# Fitting a minibinder to RimM

A phenylalanine on a loop marks this site on ribosome maturation factor RimM from Maricaulis maris, and two helices of a 63-residue minibinder gather around it. Every structure and binding effect described here is computed rather than measured.

The target sequence: MTEPADDLVFIAAIAGAHGVRGECKVKSFAGNPADAFKYGAFLDIDGKTILTPKAARPVKDGFVVRFAEPLDRDKAQALKGTKLHVLRSALPELEEDEFYHSDLLGLKVQGLDGAPMGTLKAVHNFGSGDLLEITGTPDRNGSWMLPFTREFVPHVSIAEGVITIDPPEDVGSKAEEEGGGAPDD

The starting binder: RLASFANFEALKYYYEQDPEATERIMTARIRAYVAAGGGDDDSDSLFRRLLRFWRAFFRALQQ

Folding the sequences together gives this model.
């Protein structure tokens, strides 16, 4: 199995054929959904160009997209489930906040109410987004992981030395320790 | 090295379509990351921590 490139971003998927003239119904995962079709050619997981969008129009549950490649109904239906990627470098510079790892490591972690939640131990990324590894959290043994999203991490201040988190309740299970994990496994 | 805010909506869609394939892909990515020296305290421990997190993450997505 070929490993995916670190700079590929899964941004859309083909949901099936639309009509008989080779258009596809496509679901967008872009922050602004219509923007998925503005970044150029779509790539497969190996980084090879597979489809180039020429027109896209919104519909109730996604977009109807015409591609530069010649498709008929049968070929468009065969593409159902095809995963469409772009390079991260093709995305706009709209990350409002970027942080050096060295500036984040060791920062205090706190809850929305300011309660201490530990210290940032590491930042991991293996192709699906940045994860924060937090250690020293009350009621937890060892470290745990939190996706670095605006929902779960509403505030970061390098100047104050603090990361404020709002984690989902069900991710915070105290059964984090290996070896002593769930006895009913 | 720079960190930035992420959006996991595409991964959620992937998992809803084919959970087994998504878990297989994520396991392979974690293994490659650990093999490349990402977080170097104890590679077996890091692999297990990352895998446990992603299984919990996907379980939470199925509610």
């Amino acid at each position: 199995m070929t490993e995916p490139a670190d700079d590929l971003v899964f941004i859309a998927a083909i949901a099936g054929a639309h009509g008989v003239r080779g258009e596809c119904k496509v679901k967008s995962f872009a922050g602004n959904p219509a923007d998925a079709f503005k970044y150029g050619a779509f790539l497969d997981i190996d980084g090879k160009t597979i489809l180039t969008p020429k027109a896209a129009r919104p519909v109730k549950d996604g977009f109807v997209v015409r591609f530069a490649e010649p498709l008929d109904r049968d070929k468009a239906q065969a593409l159902k489930g095809t995963k469409l990627h772009v390079l991260r470098s093709a995305l706009p510079e709209l990350e409002e906040d970027e942080f050096y790892h060295s500036d984040l490591l060791g920062l205090k972690v706190q809850g929305l109410d300011g309660a201490p939640m530990g210290t940032l131990k590491a930042v991991h990324n293996f192709g699906s987004g940045d994860l924060l590894e937090i250690t020293g959290t009350p009621d937890r043994n060892g470290s745990w992981m939190l996706p670095f999203t605006r929902e779960f991490v509403p505030h970061v201040s390098i100047a104050e030395g603090v990361i404020t988190i709002d984690p989902p309740e069900d991710v915070g299970s105290k059964a984090e320790e290996e070896g002593g994990g769930a006895p009913d496994d | 090295r720079l960190a930035s805010f992420a959006n996991f909506e595409a991964l959620k869609y992937y998992y809803e379509q084919d959970p087994e394939a998504t878990e297989r892909i994520m396991t392979a990515r974690i293994r490659a990351y650990v093999a490349a020296g990402g977080g170097d305290d104890d590679s077996d421990s890091l692999f297990r921590r990352l895998l446990r997190f992603w299984r919990a993450f996907f379980r939470a997505l199925q509610q």

That phenylalanine is target F126, met by binder helices 2 and 3. Helix 1 lies against target F10 and F29, while the binder's N-terminal loop runs past target H101, F99 and F148. Each mutant changes a binder residue in the reference, the best design so far, and is judged against it.

## The N-terminal loop and helices 2 and 3

What does F5→R do in the N-terminal loop? Computed binding stays about level, and F5 is kept. The ring lies among target D97, F99, F148, T149, R150 and V153. The arginine cannot be placed reliably, so contacts do not explain the tie.

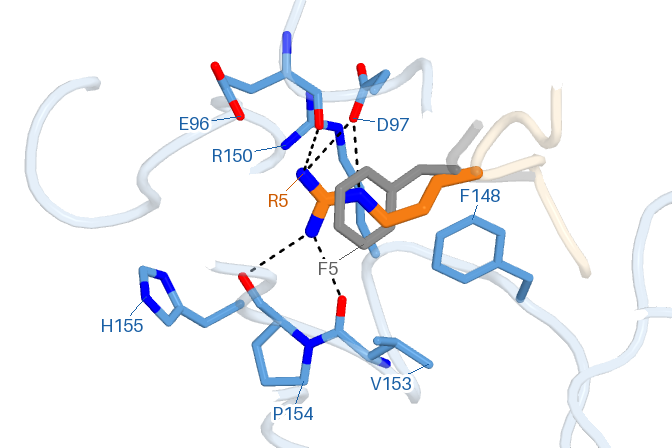
F5→R near target D97, F148 and R150, with the old side chain gray, the new one orange and target residues blue. Each close-up shows one of several predicted models, with close polar atoms joined by dashes; the text goes by what most predictions agree on, which may be fewer bonds.

How does R24→M in helix 2 fare? The calculation has no real preference, so the reference stands. Neither side chain keeps a lasting contact with RimM, which probably explains why trading charge for hydrophobic surface matters little.

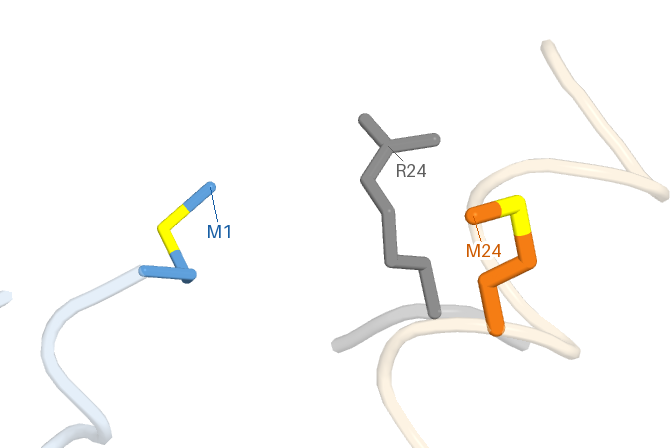
R24→M, shown with target M1.

Does R52→H in helix 3 change the prediction? The mutant is about as likely to bind, by the model, and is set aside. R52 only grazes target E177. Histidine rests against target A175, E176 and P183 and hydrogen-bonds to the A175 backbone, but these added contacts near RimM's C-terminus bring no net gain.

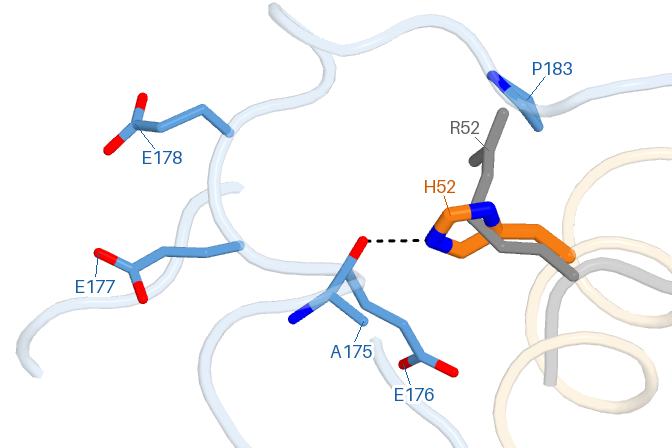
R52→H beside target A175, E176, E177 and P183.

What follows from R49→Q, a turn earlier in that helix? Computed binding is essentially unchanged, and the mutation is not kept. R49 forms a salt bridge with target E133 but sits near the positive charge of target K121. Glutamine gives up both and merely brushes target E133, S143 and M145. Lost attraction and relieved repulsion may roughly cancel.

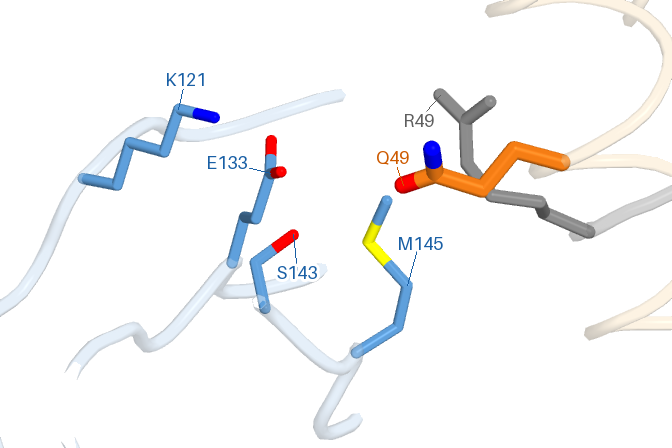
R49→Q with target K121, E133, S143 and M145.

## Helix 1 and the loop leading into it

What is the effect of A10→L in helix 1? Computed binding goes up, and this mutant becomes the reference. Alanine and leucine both touch target F10 and F29, but the larger hydrophobic side chain probably fills the space against these rings more fully. Elsewhere, binder E16 gains a salt bridge with target K27, and binder N7 a hydrogen bond to the backbone of target A30.

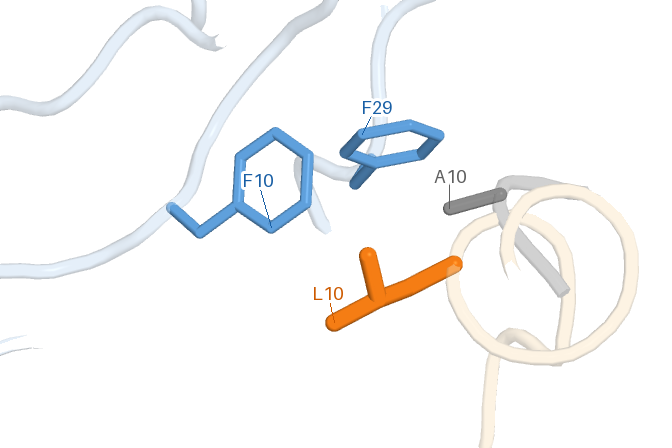
A10→L against target F10 and F29.

How does A6→Q in the N-terminal loop compare? It is probably a poorer predicted binder, so A6 stays. Both residues lie against target G129 and share a backbone hydrogen bond with target F148, leaving no clear local cause. Contacts do shift elsewhere, with binder Y13 leaving target F10, so the longer side chain may disturb the overall fit.

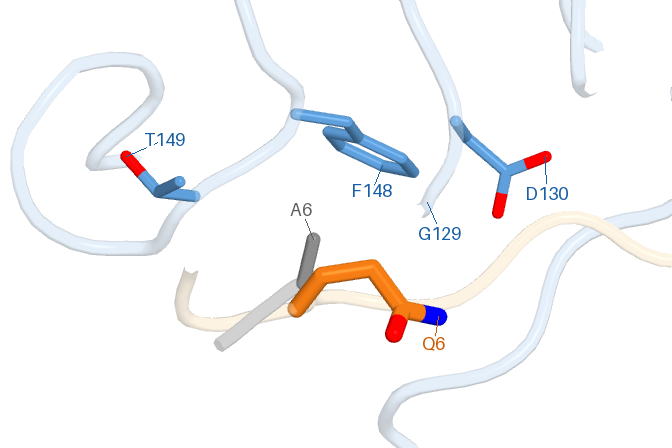
A6→Q among target G129, D130, F148 and T149.

What about N7→I, next along the loop? The calculation disfavors it, and N7 remains. The asparagine amide hydrogen-bonds to the backbone of target A30, which an isoleucine side chain cannot do. That loss is a plausible cause, although the isoleucine's position is too uncertain to confirm it.

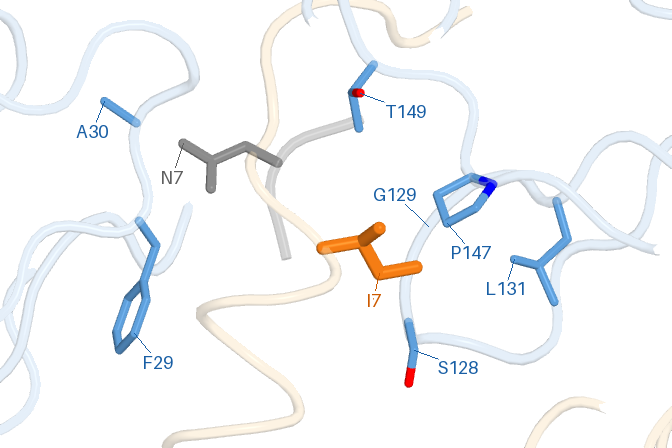
N7→I near target F29, A30 and S128.

What does F5→R do now that L10 is present? This time computed binding goes down, and the reference holds. Arginine again has no dependable placement, so the cause is uncertain, though losing the ring's packing around target F148 and R150 may contribute. The same mutation can fare differently on different backgrounds.

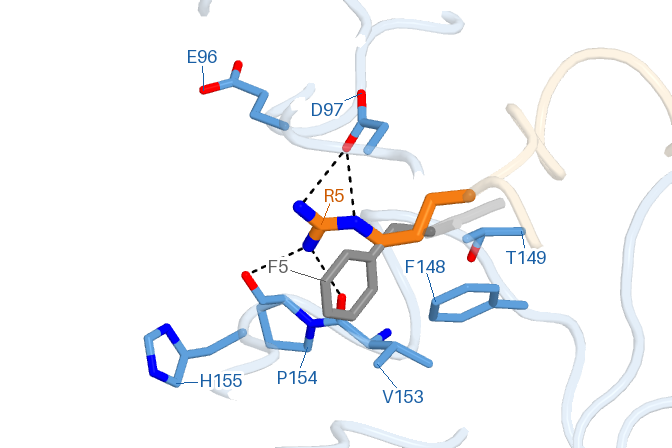
F5→R near target D97, F148 and V153, with the old binder laid onto the new pose.

Does Y14→L in helix 1 make a difference? The two designs are comparable predicted binders, so Y14 is retained. Tyrosine touches target M1 and F10, whereas leucine reaches only M1. The lost contact may be dispensable because binder L10 and Y13 still cover F10.

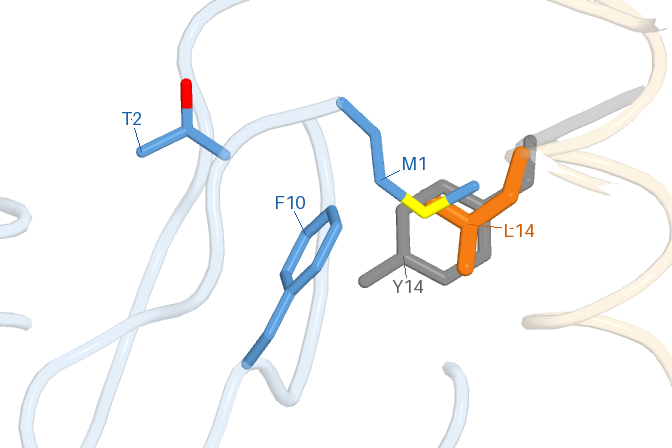
Y14→L with target M1, T2 and F10.

Back in the loop, how does F5→K fare? By the model it is probably less likely to bind, and it is dropped. Lysine keeps most of the ring's neighbors and adds hydrogen bonds to the backbones of target D97 and V153, but loses target F99. It also brings positive charge near target R150. That could count against both lysine and arginine, although arginine's tie in the starting design suggests any penalty depends on context.

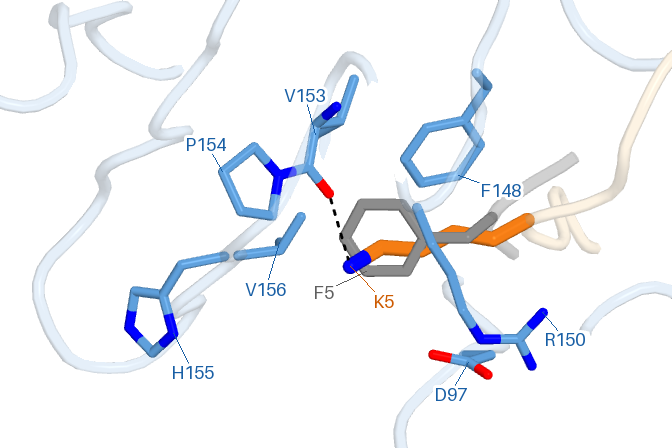
F5→K among target D97, F148, R150 and V153.

What happens with A3→M, nearer the N-terminus? The calculation favors it, making it the new reference. Alanine touches target D130 and F148 and shares a backbone hydrogen bond with target F99. Methionine preserves all this and extends against target F99, H101, L104 and V123. Its long, flexible side chain appears to fill a largely hydrophobic pocket that alanine leaves open. Binder S4 and N7 also gain backbone hydrogen bonds with target D130 and S128, respectively.

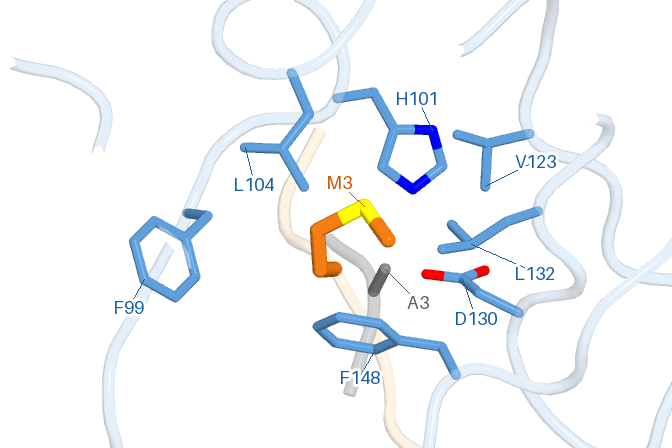
A3→M with target F99, H101, L104, V123 and F148.

How does the design respond to N7→W in the same loop? Computed binding falls steeply, and N7 is kept. In this reference, asparagine hydrogen-bonds to the backbone of target F29. Tryptophan loses that bond, keeps the backbone link to target S128 and spreads over target V9, I11, F29 and A30. Binder A6 and F8 lose some of their packing, suggesting that the bulky ring displaces the loop. Taken with isoleucine, this points to a need for a small polar side chain.

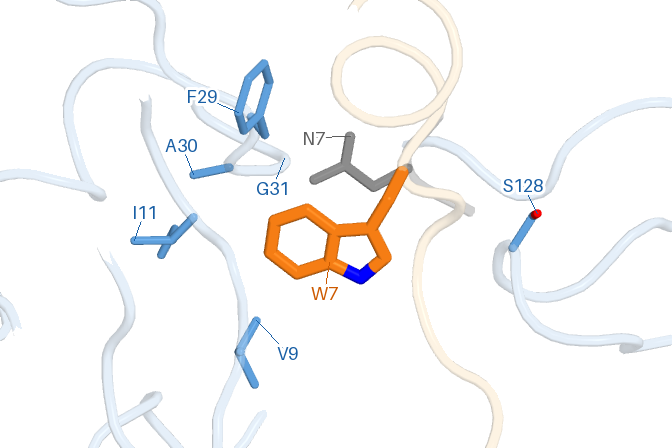
N7→W beside target V9, I11, F29, A30 and S128.

## The charged patch around target K121

What does R49→A do in helix 3? It gives a better predicted binder, which takes over as the reference. Alanine makes only glancing contact with target M145, giving up the salt bridge to target E133 along with the repulsion from target K121. Glutamine removes the same charge without benefit, so charge relief alone is an incomplete explanation. Alanine's small size, its preference for helices or the changed background may matter, and binder W54 now settles against target L131.

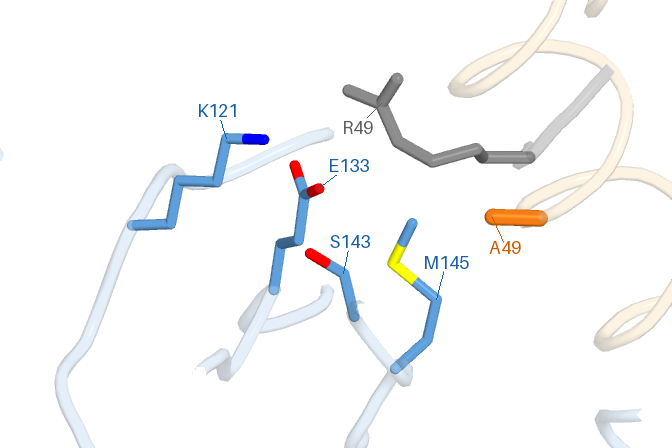
R49→A with target K121, E133, S143 and M145.

What comes of D42→W, in the loop before helix 3? The model finds this mutant less likely to bind, so D42 stays. In the reference, the aspartate forms a salt bridge with target K121, whereas tryptophan finds no stable partner on RimM. The likely cost is a charge pair lost with nothing in its place.

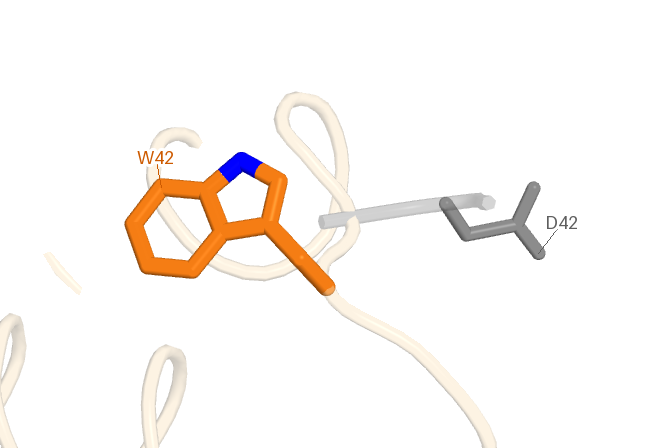
D42→W with the old binder laid onto the new pose and no target residue close enough to be drawn.

## The whole interface

The best design carries A3→M, A10→L and R49→A. It is a far better predicted binder than the start, with moderate confidence in its modelled interface.

Its sequence: RLMSFANFELLKYYYEQDPEATERIMTARIRAYVAAGGGDDDSDSLFRALLRFWRAFFRALQQ

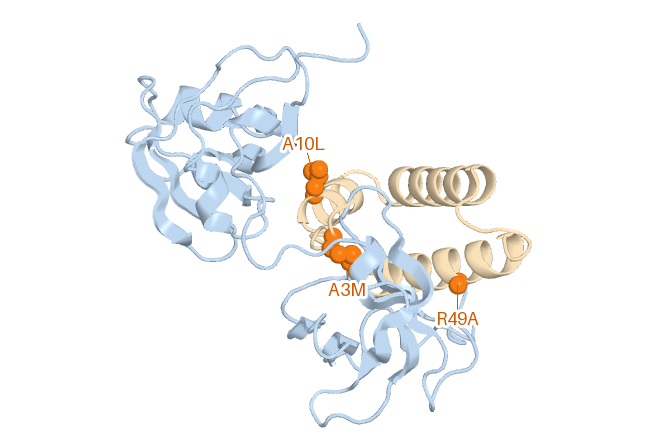
The final complex, with the target pale blue, the binder pale orange and side chains that differ from the start as orange spheres.

The predictions favor a binder whose N-terminal loop pairs its backbone with target F99, H101, S128, D130 and F148, while its helices cover hydrophobic surface. Binder I30, Y33 and L50 surround target F126, and binder F53 and W54 meet target L131, though none of these positions is tested here.

Among the tested binder positions, the calculation prefers a long hydrophobic side chain at 3, reaching target L104 and V123, and leucine at 10, against target F10 and F29. It also favors a small hydrogen-bonding residue at 7, an acid at 42 for target K121 and alanine at 49, and it leans toward phenylalanine at 5 and alanine at 6. It argues against hydrophobic replacements at 7 and 42 and, less firmly, against positive charge at 5 or a longer side chain at 6.